# A nanobody against a dehydratase medium subunit

How does a binder grip a site made mostly of loops and short strands? On the medium subunit of an Actinomycetes dehydratase, the site mixes leucine, valine and proline side chains with exposed peptide backbone. A partner must cover the greasy surface while accommodating polar groups that give up water when buried.

Target sequence: MHDRRADRARRGRPTIVVRYDLDQSDPRLVREIHAGMEEEGVPFRTEPAHGDHSHGDHRGNNDHGGEAAALAYAAAQASALDVGVGVDAHGTVCVHHAKLPPAAPVLTGPASAARVLGHNAARIVVGLPLRPLPAP

Starting nanobody (VHH): QVQLQESGGGLVQPGGSLRLSCAASGSIFSLSVMGWYRQVPGKERELVATINIDDLTFFADSARGRFTISRGNAKNTVYLQMNNLKPEDTAVYYCWSFTVLRHIKETWGQGTQVTVSS

Residues are numbered sequentially along each chain, without an antibody numbering scheme. All structures and binding effects here come from prediction and are at best informed estimates, since nothing has been measured. Each trial applies one or more swaps to the running best and is compared with it.

## 1. T57P

With T57P in CDR2, the modelled interaction gets weaker. Neither threonine nor proline keeps a steady hold on the target, so contacts do not explain the loss. Proline removes a backbone NH and restricts the chain, which may disturb neighbouring binder residues.

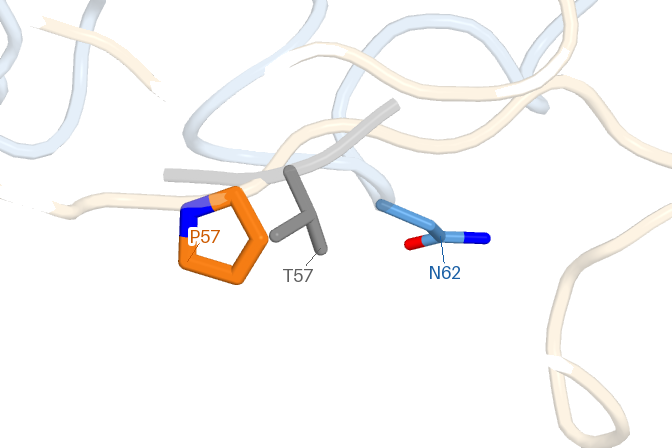
T57P is shown near the target's Asn62, with the old side chain gray, the new one orange and target residues blue. Only one of the repeated predictions is pictured each time, with dashes for its possible hydrogen bonds; only those that persist from model to model count as bonds in the text.

## 2. T50R+N52S

This CDR2 pair comes out far behind in the prediction, with no reliable placement on the target. The binder's Thr50 normally rests on the target's Ala104, while Asn52 touches the target's Val106 and hydrogen-bonds to the backbone of Pro105 and Val106. Arginine may be too bulky or serine too short; either could be responsible.

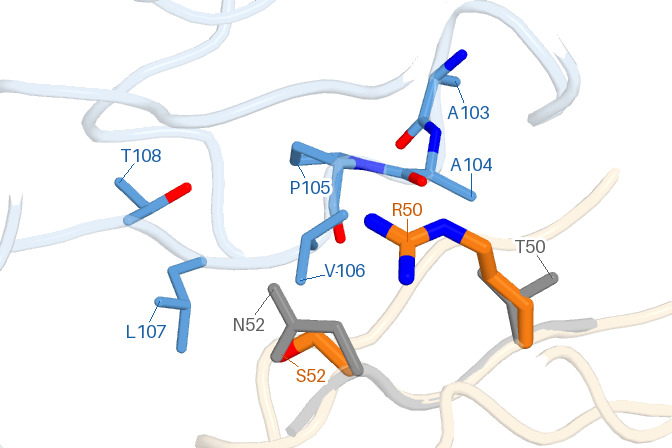
T50R+N52S is laid onto the earlier pose, beside target residues Ala103 to Thr108.

## 3. T50F+W96F

T50F+W96F makes the modelled interaction much weaker. Phe50 still meets the target's Ala104, but in CDR3, Phe96 gives up tryptophan's contacts with the target's Leu100 and Pro101. The binder's Val33 also leaves that leucine, although Tyr37 reaches the proline. Poorer coverage of this nonpolar patch is a plausible cause, but the swaps cannot be judged separately.

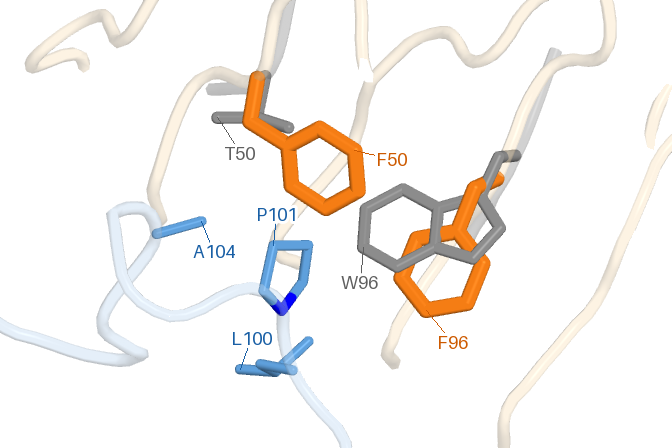
T50F+W96F is shown with the target's Leu100, Pro101 and Ala104.

## 4. D54Y

D54Y, in CDR2, falls far behind in the prediction. Aspartate lies against the target's Leu107 and Leu133 and hydrogen-bonds to the backbone of Thr108. With tyrosine, no dependable pose emerges. The large ring probably cannot fit where a short polar group reaches the strand.

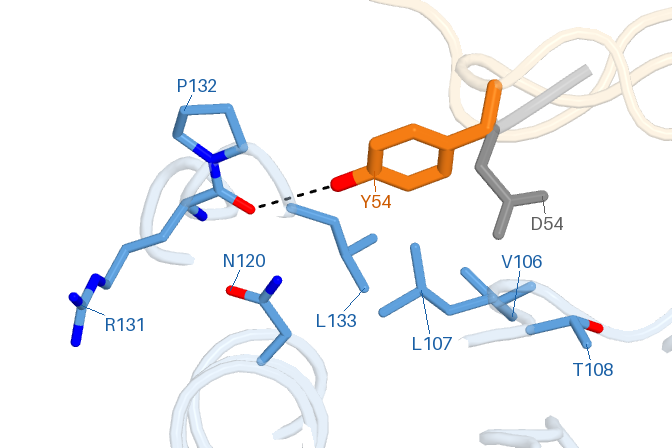
D54Y is shown among target residues including Leu107, Thr108 and Leu133.

## 5. V33W+F58S

The modelled interaction is much weaker with V33W+F58S, and the pose becomes uncertain. Val33 in CDR1 ordinarily touches the target's Leu100, and Phe58 in CDR2 covers the target's Ala103. Tryptophan could crowd the first contact, and serine could leave the second bare. The trial does not distinguish these explanations.

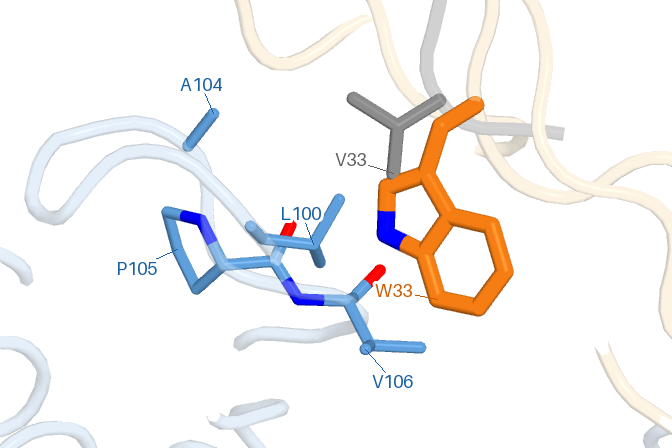
V33W is shown with the target's Leu100, Ala104, Pro105 and Val106.

## 6. F98I

F98I in CDR3 comes out far behind in the prediction. The phenylalanine ring spans the target's His97, Lys99 and Leu100, whereas the isoleucine variant finds no convincing pose. Both side chains are hydrophobic, so the ring's reach and flat shape appear to matter.

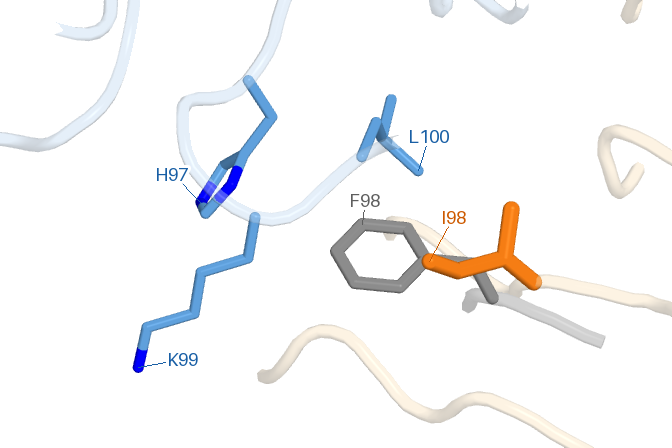
F98I is shown beside the target's His97, Lys99 and Leu100.

## 7. N52M

N52M leaves the modelled interaction far weaker, without a trustworthy pose. Methionine offers nonpolar surface but cannot reproduce asparagine's hydrogen bonds to the target backbone at Pro105 and Val106. Covering those polar groups without a suitable partner is probably costly.

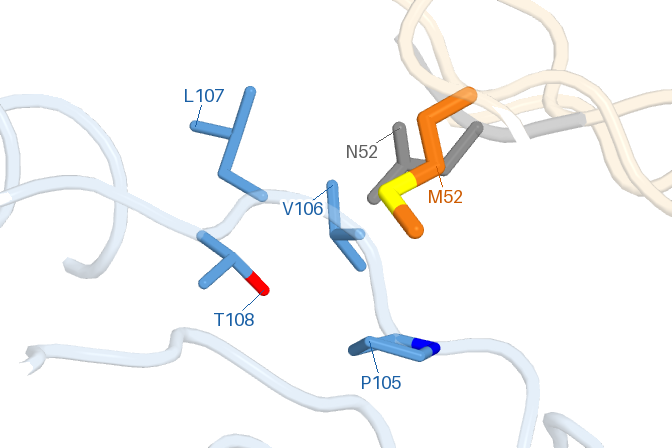
N52M is shown alongside the target's Pro105, Val106, Leu107 and Thr108.

## 8. I104P

I104P finishes about level in the prediction. Proline takes over isoleucine's contact with the target's His97, while elsewhere in CDR3, Leu101 slips off the target's Pro129. This position seems to tolerate a different nonpolar shape, but the running best stays unchanged.

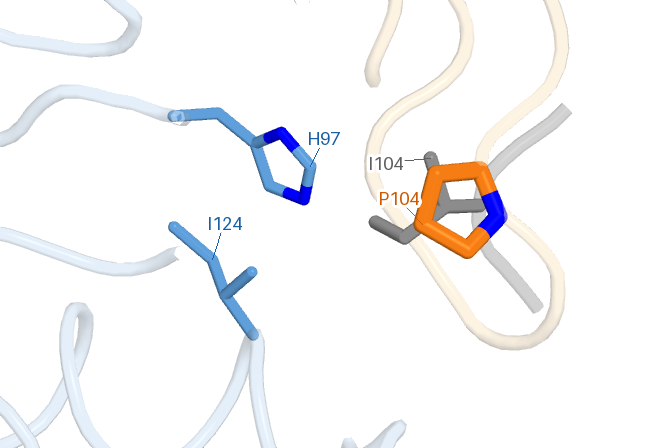
I104P is shown with the target's His97 and Ile124.

## 9. F98T+I104V

With F98T+I104V, the modelled interaction gets weaker. The pose shifts: Thr98 retains only the target's Leu100, while Val104 spreads across the ring's former partners, His97, Lys99 and Leu100. The binder's Arg102 gains a backbone hydrogen bond to the target's Ile124, but Trp96 loses the target's Leu100 and Leu101 loses the target's Pro129. Valine may partly cover for the missing ring, which would explain a milder setback than F98I, though neither swap is tested alone.

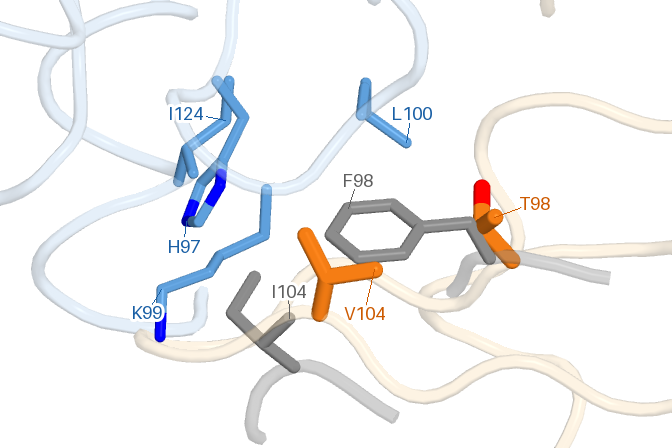
F98T+I104V is shown with the target's His97, Lys99, Leu100 and Ile124.

## 10. N52D

N52D puts the design far behind in the prediction, with no credible pose. Aspartate is nearly the same shape as asparagine, but it is charged and lacks the NH2 that can donate to the target backbone around Pro105 and Val106. Together with the methionine and serine variants, this suggests a need for a neutral donor of the right length.

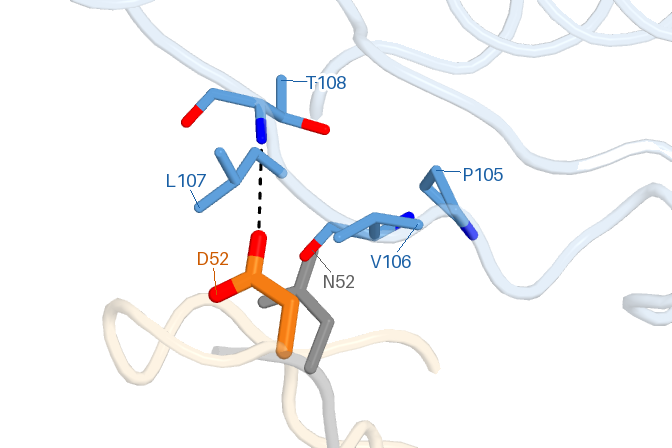
N52D is shown next to target residues Pro105 to Thr108.

## 11. L101Y

With L101Y in CDR3, the modelled interaction gets stronger. Tyrosine meets the same target residues as leucine, Leu128 and Pro129, so no new partner explains the gain. Aromatic faces often sit well against proline, and the broader ring may cover this loop better. The variant becomes the running best.

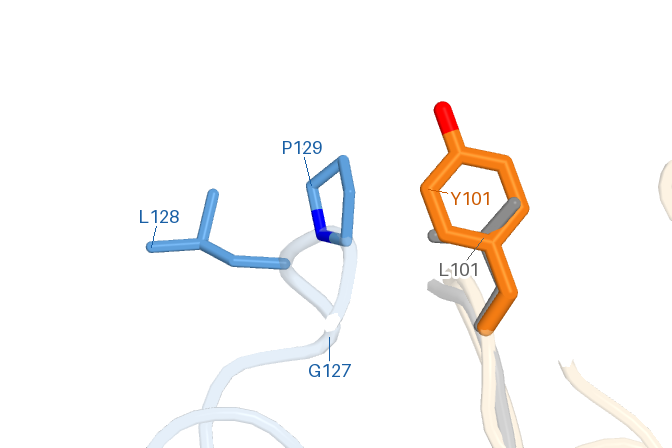
L101Y is shown against the target's Gly127, Leu128 and Pro129.

## 12. F59P

F59P, in CDR2, comes out behind in the prediction. Phenylalanine only grazes the target's Asn61, and proline makes no lasting contact. The binder's Asp54 and Phe58 pick up the target's Leu133 and Pro105, respectively, but Asn52 loses its hydrogen bond to the Pro105 backbone. As at position 57, proline may distort the segment that carries the contacts.

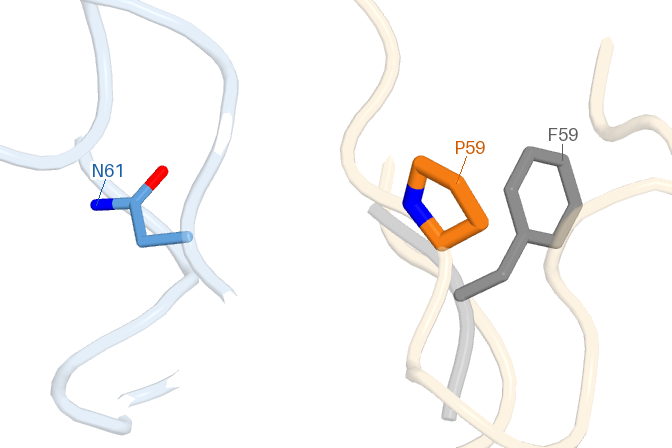
F59P is shown near the target's Asn61.

## 13. D54N

D54N makes the modelled interaction much stronger. In the running best, Asp54 retains only its hydrogen bond to the target's Thr108 backbone. Asparagine keeps that link and also settles against the target's Leu107 and Leu133, while the binder's Val100 reaches the target's Leu130. A neutral amide is presumably easier to bury beside leucines than a carboxylate and, unlike tyrosine, stays compact. The swap is carried forward with L101Y.

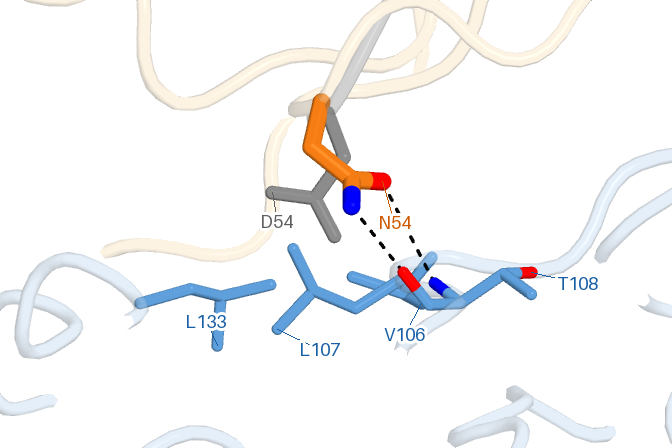
D54N is shown with the target's Val106, Leu107, Thr108 and Leu133.

## 14. L31Q+L56V

L31Q+L56V comes out ahead in the prediction. In CDR1, glutamine keeps leucine's contact with the target's Leu130, hydrogen-bonds to its backbone and also touches Pro129. In CDR2, the smaller Val56 stays on the target's Thr108 but leaves Asp63. The binder's Asn52 trades its bond to the target's Val106 backbone for one to Thr108. Glutamine's added bond is an appealing explanation, but the credit belongs to the pair, and both swaps join the running best.

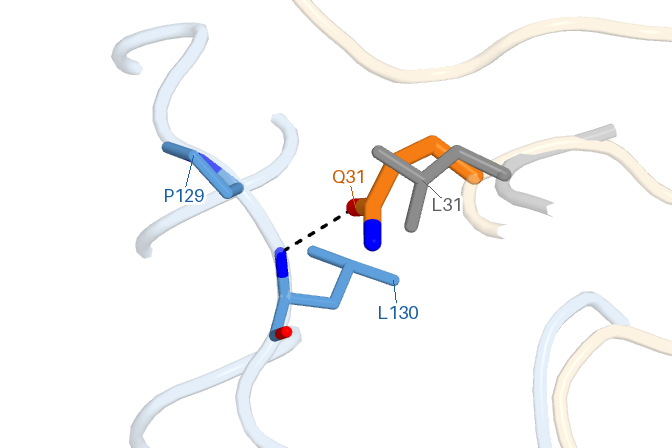
L31Q is shown beside the target's Pro129 and Leu130.

## 15. I53L

I53L leaves the modelled interaction essentially unchanged. Like isoleucine, leucine in this CDR2 position lies on the target's Val106 and Leu107 and keeps a backbone-to-backbone hydrogen bond with Val106. It also reaches the target's Leu130, but the binder's Asn52 loses its bond to Thr108. These changes may offset each other, and Ile53 stays.

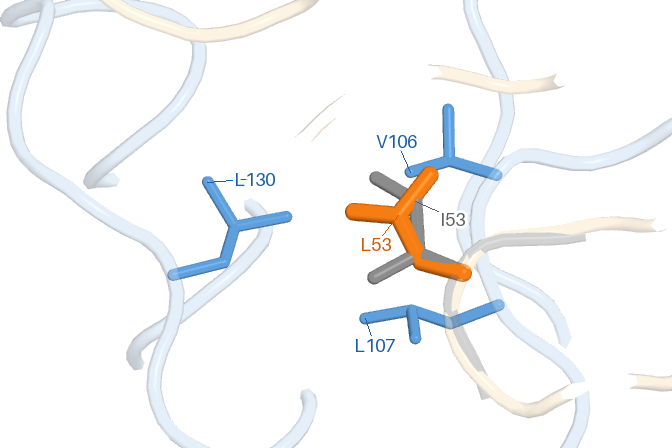
I53L is shown with the target's Val106, Leu107 and Leu130.

## What this target wants

The best design overall carries L31Q+D54N+L56V+L101Y and comes out far ahead of the start in the prediction, with a confidently modelled interface.

Final nanobody: QVQLQESGGGLVQPGGSLRLSCAASGSIFSQSVMGWYRQVPGKERELVATININDVTFFADSARGRFTISRGNAKNTVYLQMNNLKPEDTAVYYCWSFTVYRHIKETWGQGTQVTVSS

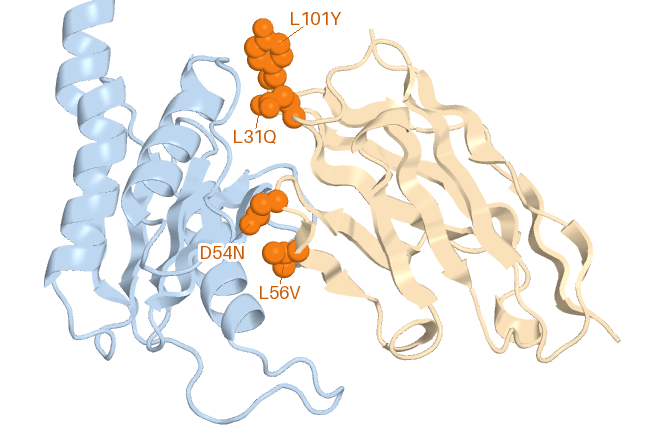
The final complex shows the target in pale blue and the binder in pale orange, with side chains that differ from the start as orange spheres.

Along the target's Val106 to Thr108 strand, the predictions favor compact, neutral amides at binder positions 52 and 54, with isoleucine or leucine between them. Gln31 offers another amide to the target's Leu130 backbone, though its support comes only in combination with Val56.

Over the nonpolar surface, they favor aromatic rings: Phe98 across the target's His97, Lys99 and Leu100, Tyr101 on the target's Gly127 to Pro129 loop and, less conclusively, Trp96 on the target's Leu100 and Pro101. The binder's Val33, Thr50, Phe58 and Val100 fill in around them, while position 104 tolerates proline as well as isoleucine. Untested contacts include Arg102's backbone bond to the target's Gly127 and framework Asp61's salt bridge to the target's Arg59.

The predictions disfavor negative charge at binder positions 52 and 54, long or bulky replacements for those amides, loss of the ring at 98, and proline at 57 or 59. Enlarging positions 33 or 50 also looks risky, although the evidence comes only from paired swaps.